A tryptophan on a helix, with a histidine and an arginine about a turn to either side, marks the binding site studied here. The target is a DUF2325 domain-containing protein from Bacillaceae, possibly a single domain of it, and the binder is a nanobody. Every structure and every effect on binding comes from computation, not experiment.

Target sequence: MKTVLIVGGRRNKSFEKKGHEKQFRIMHHPAHVKQKKSKKYFESMIKQSDCIILYTDACSHQNMWDIRELSKSHQKPIVYPKGTGTSQALQLAREALEKKQIC

Starting nanobody: QVQLQESGGGLVQAGGSLRLSCAASGRTFGIAEMGWFRQAPGKEREFVAAIDLITDKTYDADSVKGRFAISRDNAKNTVYLQMNSLKPEDTAVYYCAAFGRRREGTLEIDFLYWGQGTQVTVSS

The two are predicted to dock like this:
């Protein structure tokens, strides 16, 4: 079972329900915590995840760069949904995980 | 495939100014944002400033707000960091970074490149 980390946005039941239907474990973190502690906490969560969904409009610019760096250093695929639709975001995560497996 | 070349570092007295430059070369297609980071001995690398190359929006860390300004050359993938009112606490190796995205199939993939760094030393 793959774990999907969602950064930014609002936690909602739709992510948990639709993630469960796609056999994803959902981890959600609001991206407004203090920078220094947030980077270490993000690193822990990113290590525990298989894919990251990042809502760039909903997180600080500093946290966005931290997550970009951590995604590359820990080799975790990251996707950037354009809208708020949970099904579309989870579809992007599935596609990113499938592409990583082929490679 | 992207090379980042920093320049403009050096030794300066507190209260002084420096201007850093970073030129991107190689396969620069898809670069969307460039920025500056710094790392002091024994500390983690920290964000300083960034500019979105599509919108020209700039972003600064709180620790440098009002003192540092990032800008770009519209004709090139070159960014500058103007550093004013320098403090000993600004002493660090300053790194340029470039972030971009390419389409691969149905997905966008991202890339992140770092420069070699340039030393900035602010004496009291």
């Amino acid at each position: 079972m793959k774990t999907v980390l969602i950064v930014g946005g609002r936690r909602n039941k739709s992510f948990e329900k639709k993630g469960h239907e796609k056999q994803f474990r959902i981890m959600h973190h609001p991206a407004h915590v203090k920078q220094k502690k947030s980077k270490k906490y993000f690193e822990s969560m990113i290590k525990q995840s298989d894919c990251i969904i990042l809502y760039t409009d909903a997180c600080s610019h500093q946290n966005m760069w931290d997550i970009r760096e951590l995604s590359k250093s820990h080799q975790k695929p990251i996707v950037y949904p354009k809208g708020t639709g949970t099904s579309q975001a989870l579809q992007l995560a599935r596609e990113a995980l499938e592409k990583k497996q082929i490679c | 495939q992207v090379q980042l070349q920093e320049s403009g570092g050096g030794l300066v007295q507190a209260g002084g100014s420096l201007r850093l430059s970073c030129a991107a070369s190689g396969r620069t297609f898809g670069i969307a944002e460039m920025g500056w980071f710094r790392q002091a001995p024994g500390k983690e690398r920290e964000f300083v400033a960034a500019i979105d190359l599509i919108t020209d929006k700039t972003y600064d860390a709180d620790s440098v707000k009002g003192r540092f300004a990032i800008s770009r050359d519209n004709a090139k993938n070159t960014v500058y960091l103007q550093m004013n009112s320098l403090k000993p606490e600004d002493t660090a190796v300053y790194y340029c970074a470039a972030f971009g995205r390419r389409r691969e199939g149905t997905l966008e993939i991202d890339f992140l490149y770092w420069g070699q760094g340039t030393q900035v030393t602010v004496s009291s």

Numbering runs sequentially along each chain, not by an antibody scheme. All mutations are in the binder. Each variant is built from and compared with the reference, the best design so far, which at first is the starting nanobody.

## Variant 1: positions 99 and 101

Should F99→E with R101→L be avoided?

Result: Yes, predicted binding drops sharply. In the reference, these CDR3 residues rest against the target, F99 on W65 and R68, and R101 on Y80. The variant has no reliable pose. A carboxylate is plausibly a poor substitute for a ring beside tryptophan, but the two mutations cannot be judged separately.

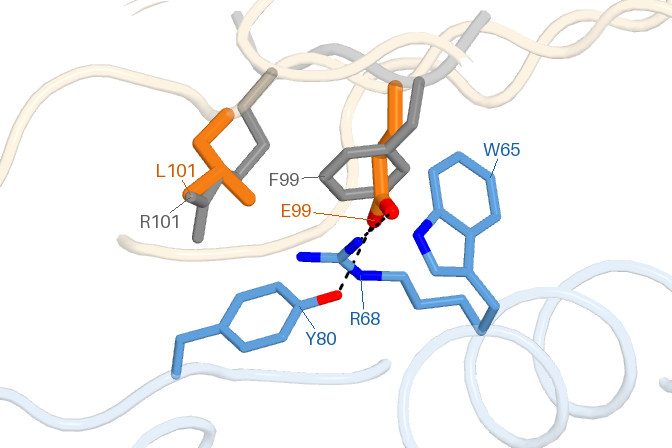
F99→E and R101→L near target W65, R68 and Y80, with old side chains gray, new ones orange and target residues blue. These views use one predicted model apiece and draw its polar contacts as dashes; the text follows the consensus of the predictions, so the two can differ.

## Variant 2: positions 33 and 111

How does E33→Y with F111→W fare against the reference?

Result: It is predicted to fare far worse. Binder E33, in CDR1, lies against target H61 and W65, hydrogen bonds to both and forms a salt bridge with R68. Binder F111, in CDR3, only grazes target K72. The variant cannot be placed with confidence. Position 33 has more to lose, though both mutations remain suspects.

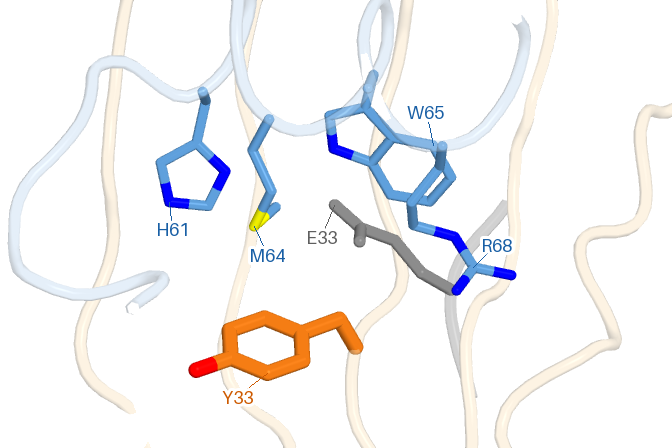
E33→Y with target H61, M64, W65 and R68.

## Variant 3: positions 54 and 106

Is I54→R with T106→S a stronger or a weaker binder than the reference?

Result: Neither; predicted binding is about the same, and the reference stays. Position 54 in CDR2 and position 106 in CDR3 make no lasting contact with the target before or after, which probably explains the tolerance. Binder F99 picks up a contact with target Y80, without evident benefit.

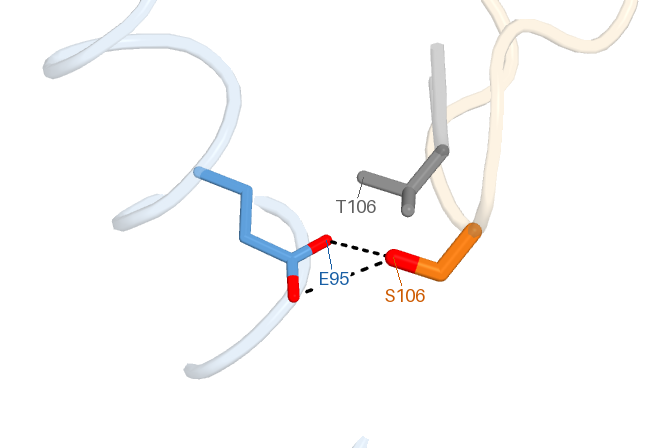
T106→S with target E95.

## Variant 4: positions 33 and 99

Should one steer clear of E33→L with F99→A?

Result: Yes, computed binding falls steeply, and no dependable pose emerges. Leucine cannot reproduce the hydrogen bonds or salt bridge of binder E33, while alanine lacks the ring that F99 sets against target W65 and R68. Either loss might suffice.

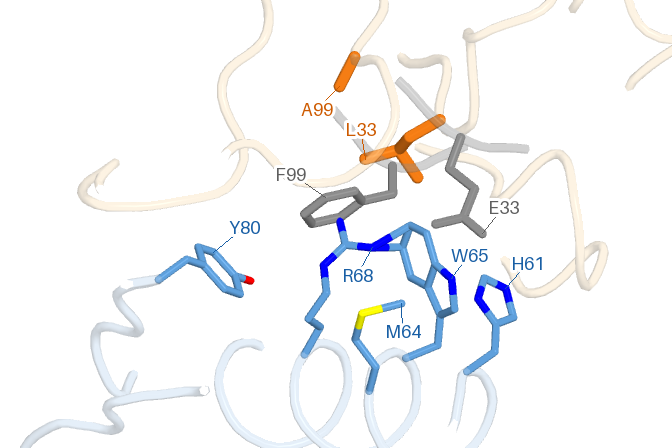
E33→L and F99→A with target H61, M64, W65, R68 and Y80.

## Variant 5: position 104

How does E104→D compare with the reference?

Result: It is predicted to fare about equally and is not kept. Binder E104, in CDR3, has no stable partner, whereas the shorter aspartate touches target K99 and forms a salt bridge with it. Surface ion pairs often gain little over solvation by water, which may be the case here.

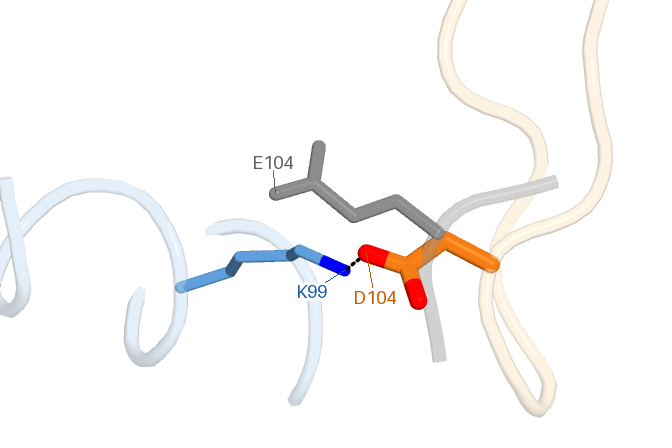
E104→D with target K99.

## Variant 6: positions 33 and 99

Which describes E33→F with F99→W, a stronger binder or a weaker one?

Result: A much weaker one in the prediction, with no trustworthy pose. Phenylalanine removes the charge that pairs binder E33 with target R68, and tryptophan enlarges the ring lying on target W65. Added aromatic surface apparently cannot replace the original fit, although the effects are not separated.

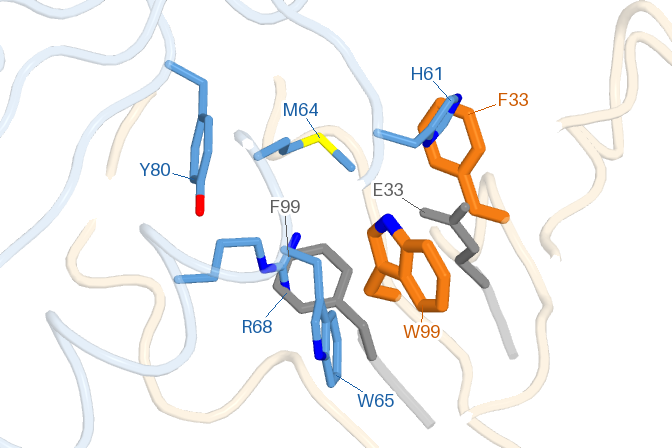
E33→F and F99→W with target H61, M64, W65, R68 and Y80.

## Variant 7: position 107

Should L107→K be avoided?

Result: Not necessarily; it is neutral in the model, and the reference stands. Binder L107, in CDR3, leans on target K99, which the new lysine only brushes. Elsewhere, binder D110 gains a salt bridge with target K72 and F99 reaches Y80, while binder F47 leaves W65. Either these shifts cancel or the leucine contact matters little.

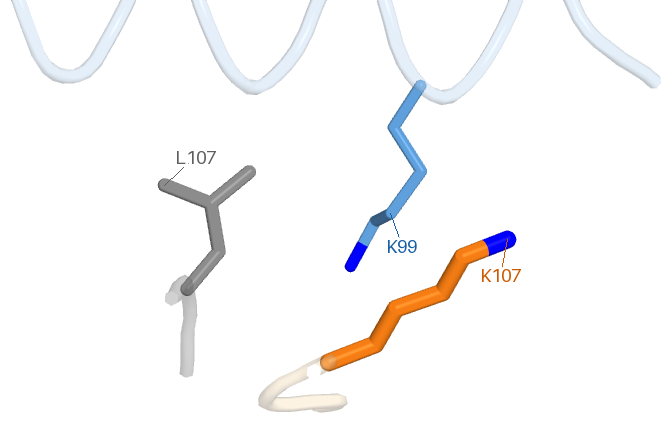
L107→K with target K99, the old binder laid onto the new pose.

## Variant 8: positions 33 and 101

How does E33→Y with R101→L perform against the reference?

Result: Far worse, by prediction. The variant replaces both the binder's partner for target R68 and the arginine resting on target Y80, and its pose is too uncertain to read. Each mutation has appeared in an earlier pair that fared badly, but neither has yet been seen alone.

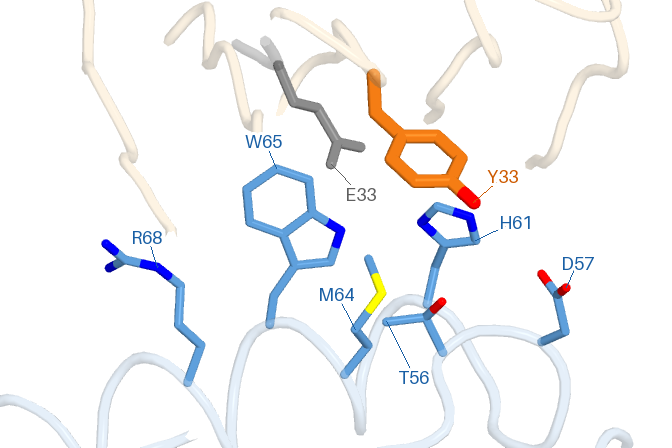
E33→Y with target T56, D57, H61, M64, W65 and R68.

## Variant 9: position 33

Is E33→Y alone a stronger or a weaker binder?

Result: A far weaker one, as modelled, again without a reliable pose. Tyrosine can hydrogen bond, but it is bulky and has no charge to offer target R68, so a compact acid seems to suit this spot. This mutation is enough to account for variants 2 and 8, which therefore say little about F111→W or R101→L.

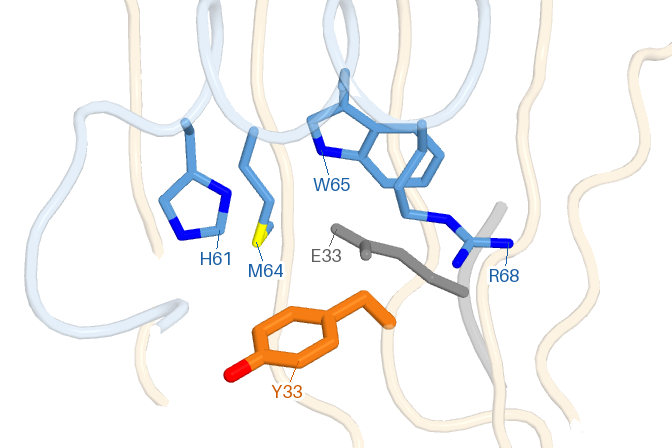
E33→Y with target H61, M64, W65 and R68.

## Variant 10: positions 100 and 106

Is G100→A with T106→S best avoided?

Result: Yes, predicted binding drops. Position 100, in CDR3, has no steady target contact as glycine or alanine. Binder S106 gains a hydrogen bond to target E95 and D110 settles against Y80, but binder R101 now lies near target R68, a like charge. Glycine may permit a loop shape that keeps the arginines apart.

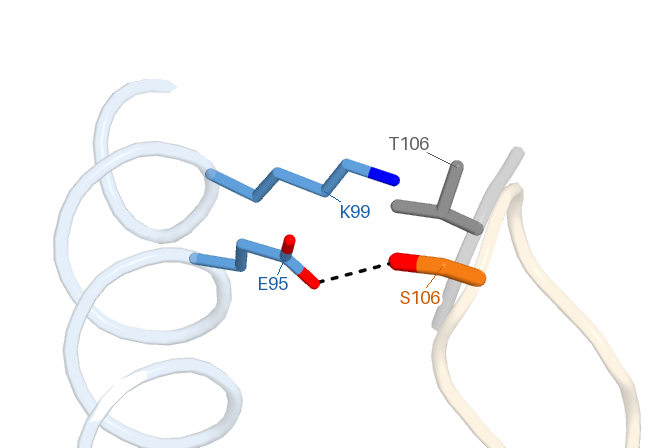
T106→S with target E95 and K99.

## Variant 11: position 110

How does D110→G fare against the reference?

Result: It is predicted to fare worse. Binder D110, in CDR3, hydrogen bonds to target Y80 and makes a backbone hydrogen bond with K72; glycine merely skims I78 and Y80. Binder F99 gains contact with Y80, but F47 loses H61, and binder R101 and R103 approach the like charges of target R68 and K82. The aspartate likely steadies the loop and offsets its positive charge.

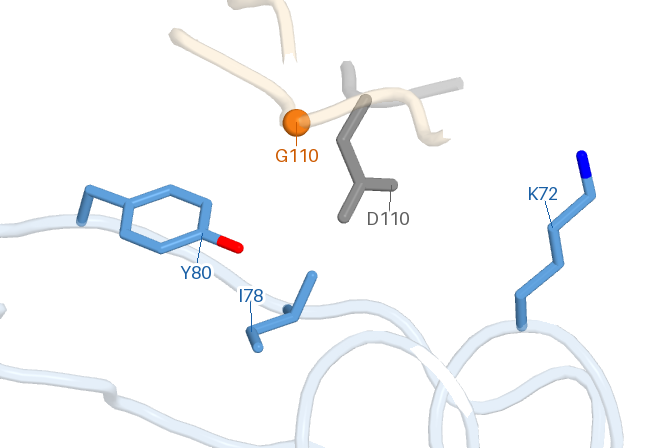
D110→G with target K72, I78 and Y80.

## Variant 12: positions 99 and 107

Does F99→D with L107→V make a stronger or a weaker binder?

Result: A much weaker one is predicted, and no convincing pose is found. Aspartate puts a small, charged group where binder F99 covers target W65 and R68, and valine shortens the side chain touching target K99. The first is the more drastic change, but this pair alone cannot assign blame.

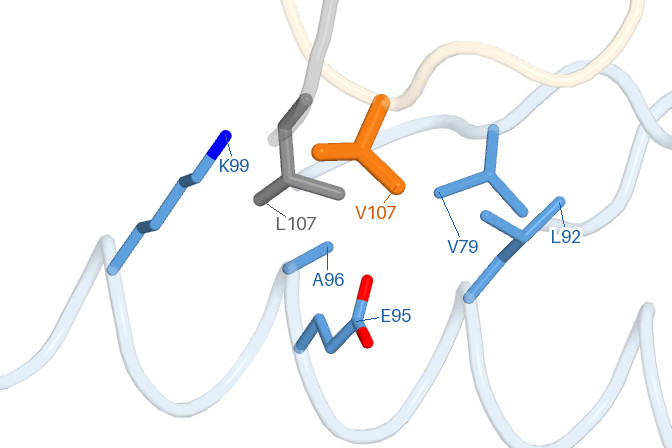
L107→V with target V79, L92, E95, A96 and K99.

## Variant 13: position 107

Should L107→V alone be avoided?

Result: Not necessarily; its computed effect is neutral, and it is not carried forward. Valine lies against target K99 just as leucine does. This points to F99→D as the main problem in variant 12, and suggests that nearby target R68 does not make an acid welcome at binder position 99.

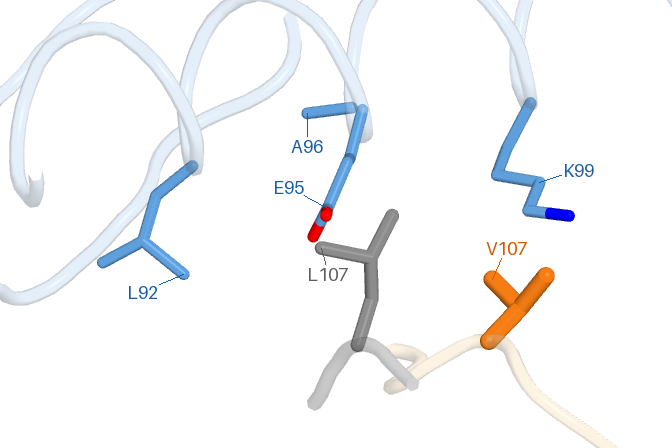
L107→V with target L92, E95, A96 and K99.

## Variant 14: position 106

How does T106→S alone compare with the reference?

Result: It fares about equally in the prediction, so the reference holds. Neither threonine nor serine keeps a contact with the target here, though binder F99 again reaches target Y80. The decline in variant 10 thus probably stems from G100→A, alone or in combination.

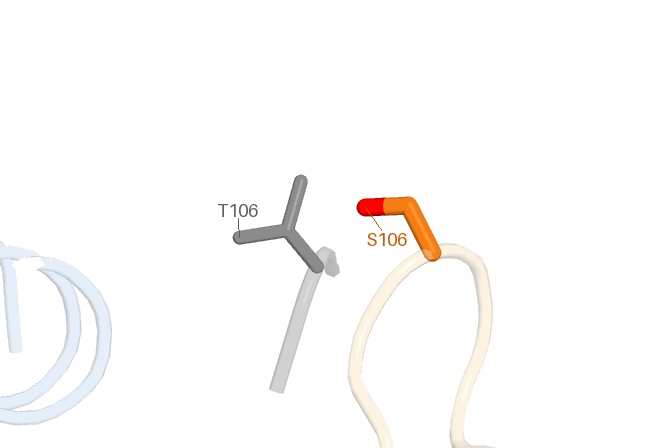
T106→S, with the old binder laid onto the new pose.

## Variant 15: positions 59 and 104

Is Y59→P with E104→D a stronger or a weaker binder?

Result: A stronger one by prediction, and it becomes the reference. Proline, in CDR2, keeps the tyrosine's contact with target H61, while position 104 has no steady partner before or after. Binder framework residues R45 and F47 gain backbone hydrogen bonds with target Q62, and F99 reaches Y80. Binder E33 loses contact with H61, so that hydrogen bond appears dispensable.

Since E104→D alone is neutral, proline is the likelier cause. Its compact ring may let the framework settle closer to the helix.

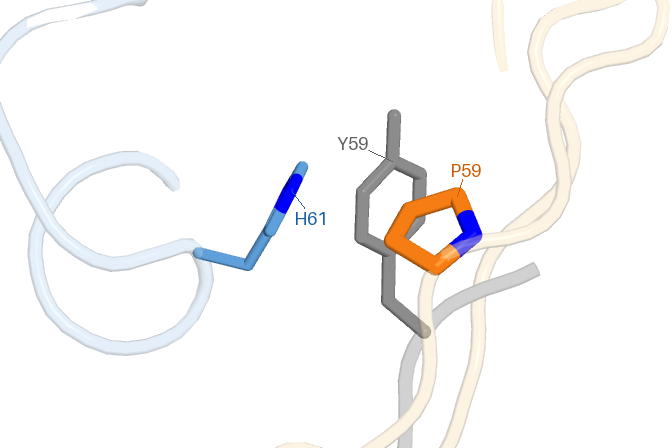
Y59→P with target H61.

## Variant 16: positions 101 and 110

Should R101→Y with D110→A be avoided?

Result: Yes, predicted binding falls far below the new reference. Tyrosine rests on target Y80, as arginine does. Alanine also touches Y80, but position 110 loses its backbone hydrogen bond with target K72, and binder L112 forms one instead. Binder D104 gains a salt bridge with target K99, while F47 leaves W65. Losing D110 may again be costly, as in variant 11, though the tyrosine could contribute.

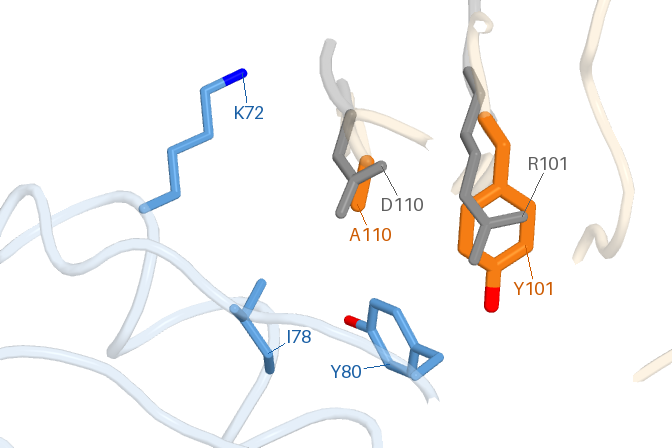
R101→Y and D110→A with target K72, I78 and Y80.

## Variant 17: position 101

How does R101→L fare against the reference?

Result: It is predicted to fare far better and becomes the reference. Leucine takes over the arginine's contact with target Y80. Binder D104 now touches target K99 and forms a salt bridge with it, and binder L107 reaches E95.

Leucine plausibly preserves nonpolar contact while removing a positive charge from a basic surface. Tyrosine removes that charge too, so variant 16 presumably suffers from its shape or from D110→A. Likewise, the losses in variants 1 and 8 probably come from F99→E and E33→Y, although those variants start from the earlier reference.

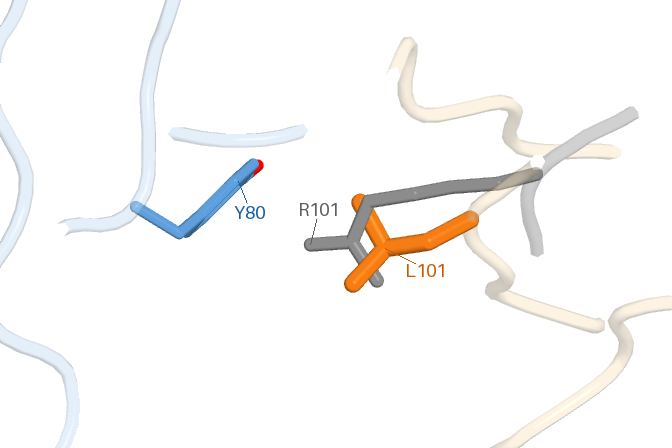
R101→L with target Y80.

## What the target wants

The best design carries Y59→P, R101→L and E104→D. It is predicted to bind far better than the start, with a confidently modelled interface.

Final nanobody: QVQLQESGGGLVQAGGSLRLSCAASGRTFGIAEMGWFRQAPGKEREFVAAIDLITDKTPDADSVKGRFAISRDNAKNTVYLQMNSLKPEDTAVYYCAAFGLRRDGTLEIDFLYWGQGTQVTVSS

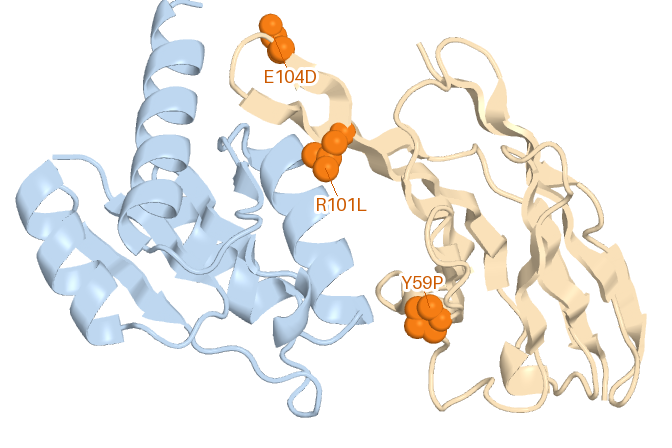
The final complex, with the target pale blue, the binder pale orange and the side chains that differ from the start as orange spheres.

The predictions favor a nonpolar cradle for target W65, built from binder F37, F47, A97, F99 and L112. Of these, only F99 is mutated, always in pairs, and every such variant fares far worse. They also favor acids facing the target's basic residues: E33 opposite R68, and D110 opposite K72 and beside Y80. Binder D104 and E108 pair with target K99 and K82, and binder R45 with target E69, though these bridges have no demonstrated benefit of their own.

Leucine at binder position 101, against target Y80, is the clearest predicted gain, and proline at 59, against H61, is the probable other. Positions 54, 106 and 107 tolerate the substitutions tried. The predictions argue against bulky neutral residues at 33, acids at 99, removing the aspartate at 110 and, less certainly, replacing glycine 100 or bringing CDR3 arginines near the target's positive charges.